Scientist: The target is a LIM zinc-binding domain-containing protein from Eumetazoa: MPFTPAPQKKCQRCAKSVYQAEEKKDSNGKPWHKSCFTCTDCKKGLDSTTLTMHDDDIYCKSCYGKNYGPKGYGFGGGAGALTRTQ

The starting nanobody, numbered sequentially along its chain, is: EVQLVESGGGLVQPGGSLTLSCAASGFTFRMHTMAWYRQAPGKKRELVAGINLFLATLYMDSVKGRFTISRDNAKNSVYLQMNSLRAEDTAVYYCATYRGSAITEESLIKYMKLWGQGTLVTVSS

Predicted starting complex, target first:
């Protein structure tokens, strides 16, 4: 069994190794560098309380709403954060 | 209308080079992750390389050091520079896209919904 310090996780945003001290996890438990934990659209920094997700990617509430919110999916009558399985 | 059009395929000798291009239209290209895939006869389509909107890249081990993916947002295009070509690189090459930044093998296989028609690369003596 090869010895390595910790299992090397790859950041969802940059595909480079993430060590535990620099890791943030999204709502699905996937790893990101702290510096990569930013809204995909506007690059605003995120944390567990400000994070929204779509297709395993991360957004601030404002950008999520603009792209996937009520105007995009009829929020008043449907699910605004809909996960499509195909 | 949303389109991806691959070009640049052809016949090349082993050790040779080709540059593939994929021109995109009908969506906000700069907000998309782009990737190249290939399918050899009788085989499943496989990921080759991807590039996201932050210019992070992912290469499969079979092409690392030989292929380079790049993009030009002003031209809505993604490119695959293929060097040191081998017979096993013979395949139809496809580009594909999804809106988002996640760039892992899983994400590039899971979320690609829009595909081009493909361009044939043949590496033969």
């Amino acid at each position: 069994m090869p010895f390595t310090p910790a299992p090397q996780k790859k950041c969802q945003r940059c595909a480079k190794s993430v060590y535990q001290a620099e890791e943030k996890k999204d709502s699905n438990g996937k790893p990101w560098h702290k510096s990569c934990f930013t809204c995909t659209d506007c690059k605003k920094g995120l944390d567990s309380t400000t994070l929204t997700m779509h297709d395993d990617d991360i957004y601030c509430k404002s950008c999520y709403g603009k792209n996937y919110g009520p105007k995009g999916y009829g929020f008043g009558g449907g699910a605004g954060a809909l996960t499509r399985t195909q | 209308e949303v389109q991806l059009v691959e070009s640049g395929g052809g016949l090349v000798q082993p050790g040779g080079s080709l540059t593939l291009s994929c021109a995109a239209s009908g969506f906000t290209f700069r907000m998309h992750t782009m990737a190249w895939y290939r399918q050899a006869p009788g085989k499943k389509r496989e990921l080759v390389a991807g590039i996201n909107l932050f210019l992070a890249t992912l290469y499969m081990d079979s092409v690392k050091g030989r292929f380079t993916i790049s993009r030009d947002n002003a031209k809505n295009s993604v490119y695959l520079q293929m060097n040191s070509l081998r017979a096993e690189d013979t395949a139809v090459y496809y580009c594909a896209t999804y809106r988002g930044s996640a760039i892992t093998e899983e994400s590039l296989i899971k979320y690609m919904k829009l595909w081009g028609q493909g361009t044939l690369v043949t590496v033969s003596s």

Colleague: All the structures and mutation effects here come from computational prediction rather than measurement.

Scientist: The first step puts R99K and S101F into the binder's CDR3. What happens?

Colleague: The pair is predicted to impair binding severely. Originally, R99 forms a salt bridge with target D41 and a hydrogen bond to Y68, while S101 hydrogen-bonds to target R13, T40 and D57. The mutant cannot be placed reliably. Phenylalanine may be too bulky for serine's polar niche, but either mutation could be responsible.

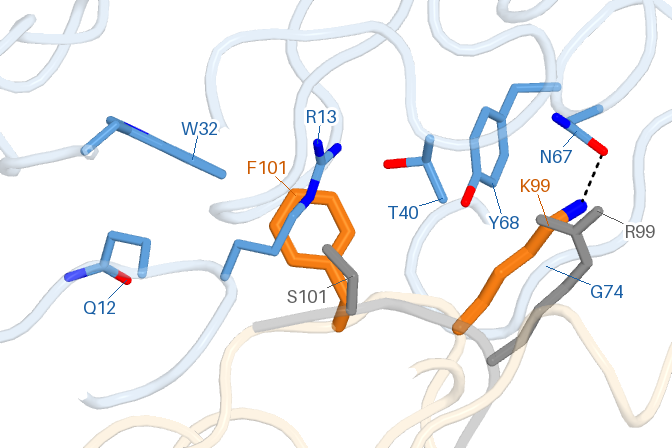
S101F and R99K are shown with target R13, T40 and Y68, with old side chains gray, new ones orange and target residues blue. The close-ups each come from a single predicted structure, whose polar contacts are dashed; the text counts only contacts that most of the models share.

Scientist: What about M31H, in CDR1?

Colleague: Predicted binding is about the same, so the parent sequence stays. Methionine rests against target D41, whereas histidine finds no lasting partner. Binder R99 gains hydrogen bonds to target Y59 and N67, which may compensate.

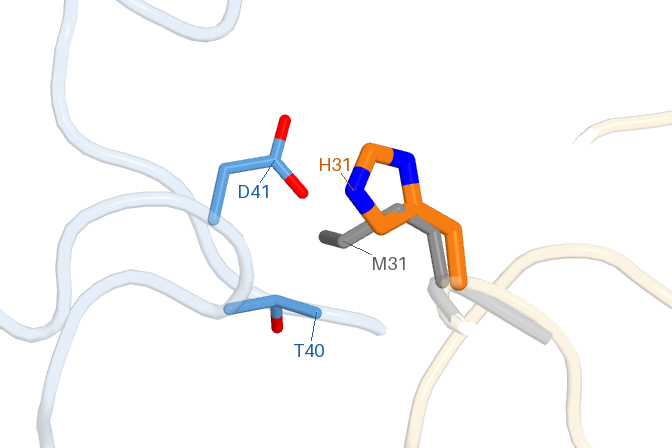
M31H is shown with target T40 and D41.

Scientist: And K113Y, in CDR3?

Colleague: It makes no real difference to predicted binding and is not kept. Neither lysine nor tyrosine consistently reaches the target here. Binder R99 loses its hydrogen bond to target Y68, apparently at little cost.

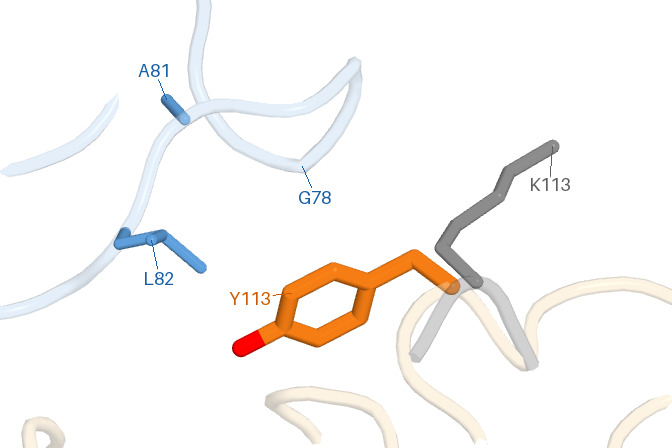
K113Y is shown with target G78, A81 and L82, with the old binder laid onto the new pose.

Scientist: The next step combines A56W in CDR2 with Y111H in CDR3.

Colleague: That gives a better predicted binder, which becomes the parent sequence. Alanine touches only target C14, while the broad tryptophan ring covers R13, C14 and K16. Histidine preserves tyrosine's packing against target D55 and D56 and its hydrogen bond to D56, and adds one to the D55 backbone. Binder S101 loses its bond to target T40. The wider packing, the new bond or both could explain the gain.

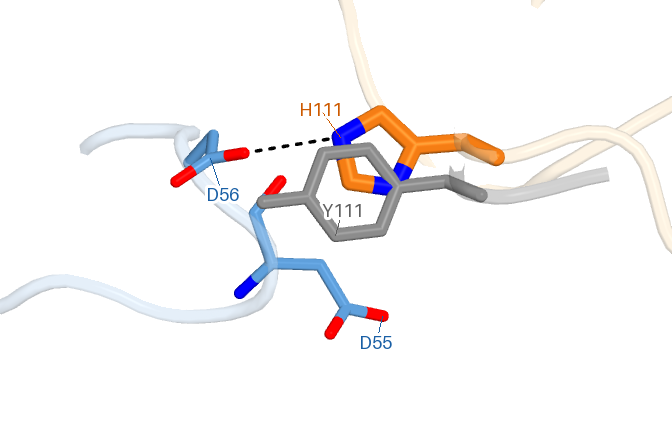
Y111H is shown with target D55 and D56.

Scientist: How does M31H fare on this new parent sequence?

Colleague: Again predicted binding hardly moves, and methionine stays. Histidine only grazes target D41, where methionine packs, which suggests that this contact contributes little.

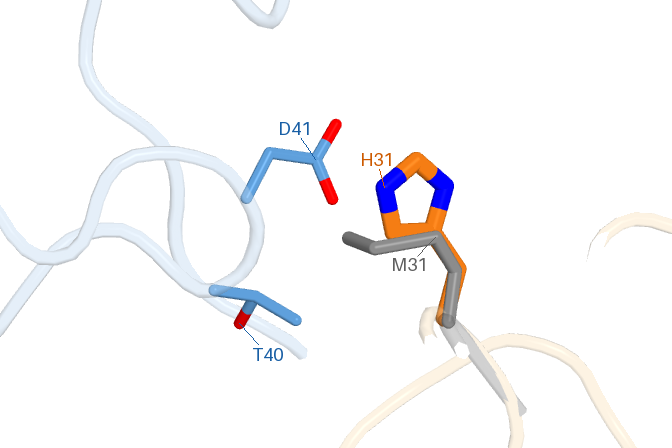
M31H appears with target T40 and D41.

Scientist: What does R99I do in CDR3?

Colleague: It leaves predicted binding roughly level and is not carried forward. The salt bridge to target D41 and the hydrogen bond to Y68 give way to nonpolar contact with L82. Meanwhile, binder R30 pairs with target D41, and binder M31 settles against target T40 and Y59. Other residues thus seem able to cover for the arginine.

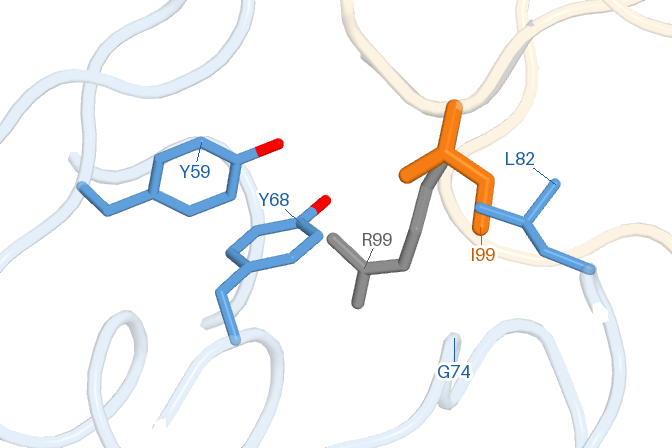
R99I is shown with target Y59, Y68 and L82, with the old binder overlaid on the new pose.

Scientist: And Y98R, next door?

Colleague: This mutation is predicted to improve binding, and it joins the parent sequence. Tyrosine has no stable contact, but arginine hydrogen-bonds to the backbone of target D55, and binder K113 gains a salt bridge with that same aspartate. A long, positive side chain plausibly suits the target's acidic run of D55, D56 and D57.

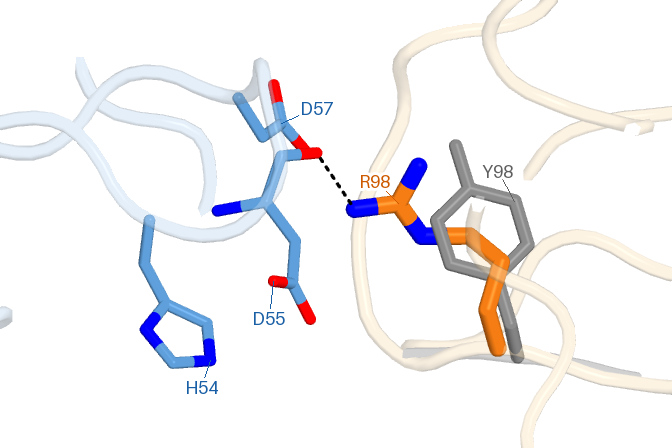
Y98R is shown with target H54, D55 and D57.

Scientist: Staying in CDR3, what about G100L?

Colleague: It is a far poorer predicted binder, so glycine stays. Glycine lies just within reach of target T40, D57 and Y59, while leucine only brushes D57. Binder L53 loses its packing against target T40, and binder S101 its packing against target R13, though it regains a hydrogen bond to T40. Binder R98 trades its backbone bond to target D55 for a salt bridge. These scattered changes suggest that the loop needs glycine's small size or flexibility to seat itself.

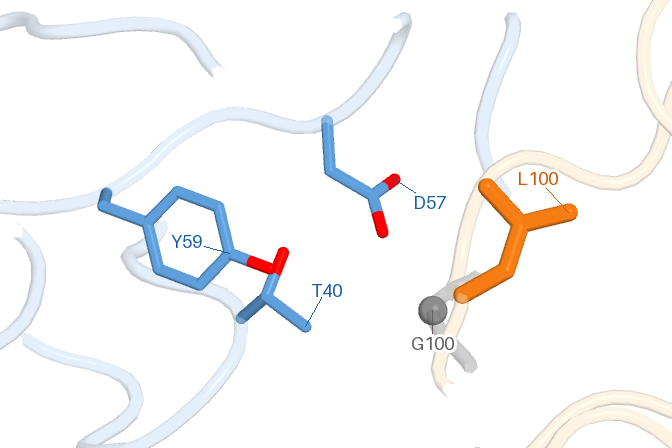
G100L appears with target T40, D57 and Y59.

Scientist: Suppose CDR3 takes R99T and K110N together.

Colleague: Predicted binding falls sharply, and the parent sequence stands. Threonine hydrogen-bonds to target D55, leaving binder R30 to take over the salt bridge with target D41. Asparagine loses lysine's salt bridge to target D56, and binder H111 loses its packing against target D55 and D56 and its bond to the D55 backbone. Since R99I is tolerated, losing K110 is a plausible cause, but this step doesn't separate the two.

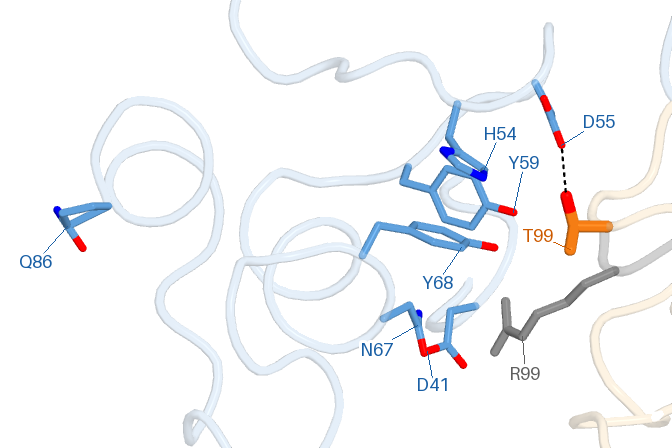
R99T is shown with target D41, D55 and Y59.

Scientist: Over in CDR2, how does N52F do?

Colleague: It is predicted to impair binding greatly and is dropped. Asparagine hydrogen-bonds to the backbone of target R13, and with phenylalanine no dependable arrangement of the complex emerges. The ring cannot make that bond and probably crowds the target's backbone.

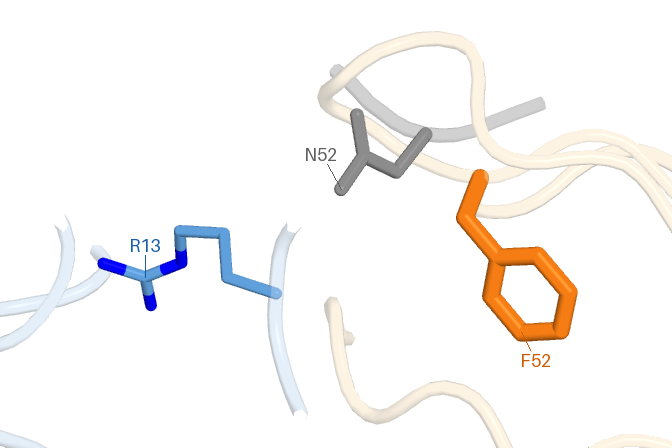
N52F is shown with target R13.

Scientist: What about F54Q in CDR2 with K113H in CDR3?

Colleague: The result is a much poorer predicted binder, so neither is kept. Phenylalanine lies against target R13 and K43, whose long aliphatic stems can accommodate a ring, while glutamine retains only R13. Histidine loses lysine's salt bridge to target D55. Binder L53 also leaves target T40, and binder H111 loses its bond to the target's D55 backbone. New contacts from binder R98 to target D57 and binder A102 to target D56 evidently don't compensate. Either mutation could drive the loss.

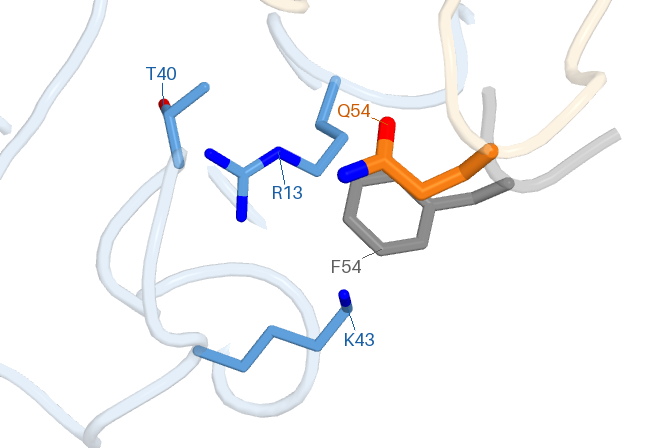
F54Q appears with target R13, T40 and K43.

Scientist: The next step is I103L with S107A, both in CDR3.

Colleague: Predicted binding is essentially unchanged, and so the parent sequence remains. Leucine keeps the backbone-to-backbone hydrogen bond with target Q12, which needs no particular side chain, and shifts the packing from target C14 to A15. Binder position 107 has no persistent contact as either serine or alanine.

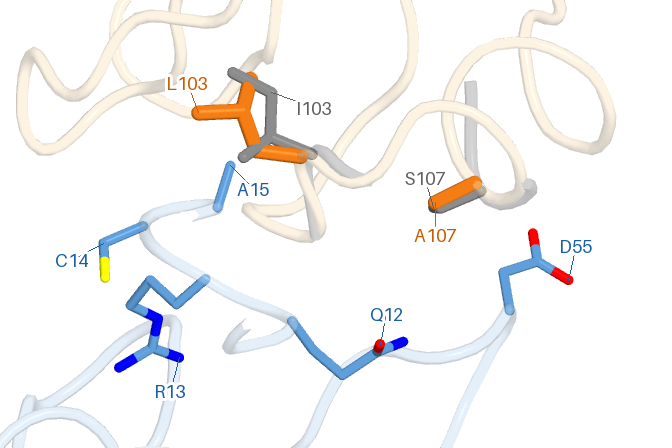
I103L and S107A are shown with target Q12, C14 and A15.

Scientist: And A102N, in the same loop?

Colleague: It yields a better predicted binder and is carried forward. Alanine merely skims target Q12, D56 and D57. Asparagine packs against Q12 and hydrogen-bonds to both Q12 and the D56 backbone. Its short amide seems well suited to linking these two target loops.

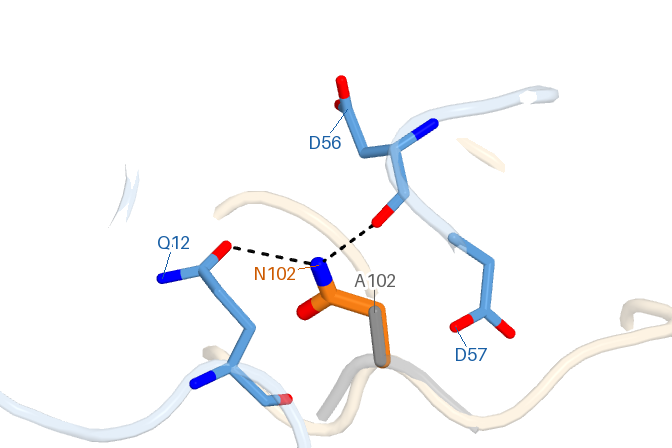
A102N is shown with target Q12, D56 and D57.

Scientist: What happens with T57R in CDR2 and S101Y in CDR3?

Colleague: Together they are predicted to impair binding heavily, and both are discarded. In the parent sequence, T57 makes only glancing contact with target C14, while S101 hydrogen-bonds to target R13 and D57. The mutant's placement is too uncertain to read contacts from. As with S101F, an aromatic ring may not fit, although neither mutation is tried alone.

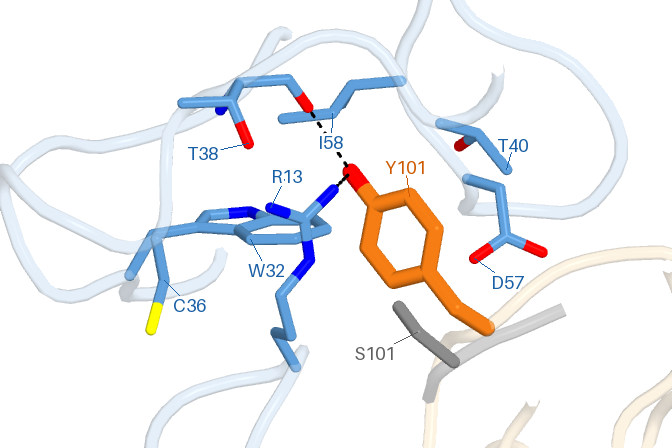
S101Y appears with target R13, W32, T40 and D57.

Scientist: How about N102K and H111K in CDR3?

Colleague: That is a far poorer predicted binder, and the parent sequence is retained. N102 bonds to target Q12 and D56, and H111 to target D55 and D56, but the double mutant has no trustworthy docked position. Positive charge alone seems insufficient near these aspartates. Shape and hydrogen-bond geometry probably matter, though the blame can't be divided.

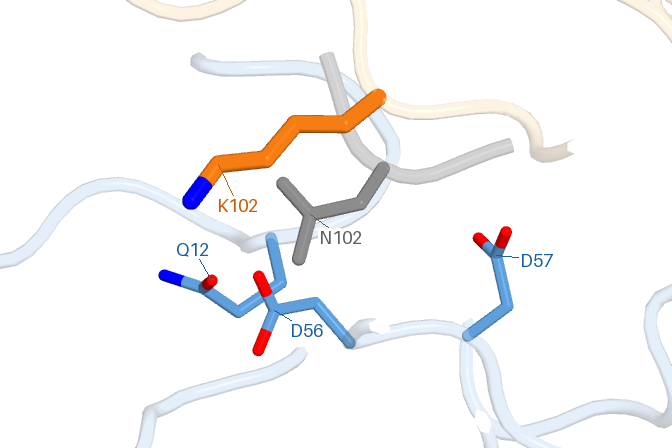
N102K is shown with target Q12, D56 and D57.

Scientist: And N102G by itself?

Colleague: It is predicted to impair binding, so asparagine stays. Glycine gives up the hydrogen bonds to target Q12 and the D56 backbone, and makes only faint contact with Q12 and D57. Alongside the alanine result, this suggests that the amide itself is useful.

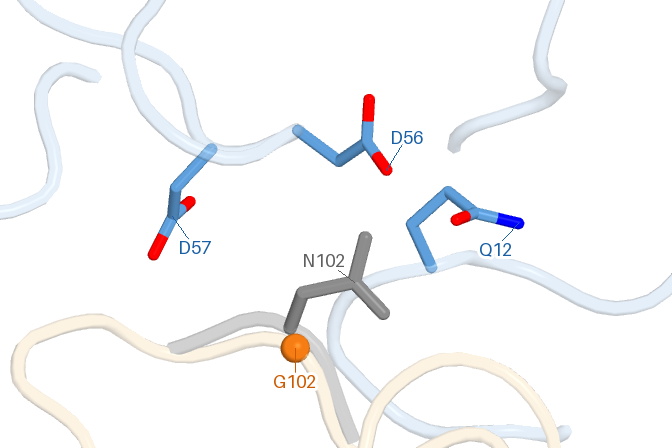
N102G appears with target Q12, D56 and D57.

Scientist: Which design comes out best overall?

Colleague: The one carrying A56W, Y98R, A102N and Y111H, a far better predicted binder than the start, with a confidently modelled interface. Its sequence is: EVQLVESGGGLVQPGGSLTLSCAASGFTFRMHTMAWYRQAPGKKRELVAGINLFLWTLYMDSVKGRFTISRDNAKNSVYLQMNSLRAEDTAVYYCATRRGSNITEESLIKHMKLWGQGTLVTVSS

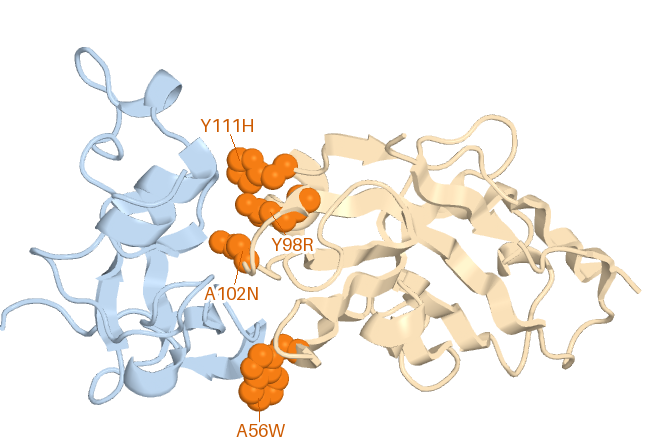
The whole final complex is shown with the target pale blue, the binder pale orange and the side chains that differ from the start as orange spheres.

Scientist: So what does this target want from a binder?

Colleague: The predictions favor engaging two patches. Around target Q12 to K16 and nearby T40 and K43, they favor aromatic or aliphatic packing from binder L53, F54, W56 and I103, with a small polar N52 bonding to the target's backbone. Along target D55 to D57, they favor positive side chains at binder 98, 110 and 113, and a hydrogen-bonding ring at 111. Between the patches, they favor a compact stretch of binder G100, S101 and N102. Support for binder F54, W56, S101, K110, H111 and K113 rests on contacts and paired mutations, so their individual importance is less certain.

Binder positions 31, 99, 103 and 107 tolerate some change. The predictions argue against bulk at 52 and 100, and probably against rings at 101, paired lysines at 102 and 111, and giving up the salt bridges to the target's acidic loop.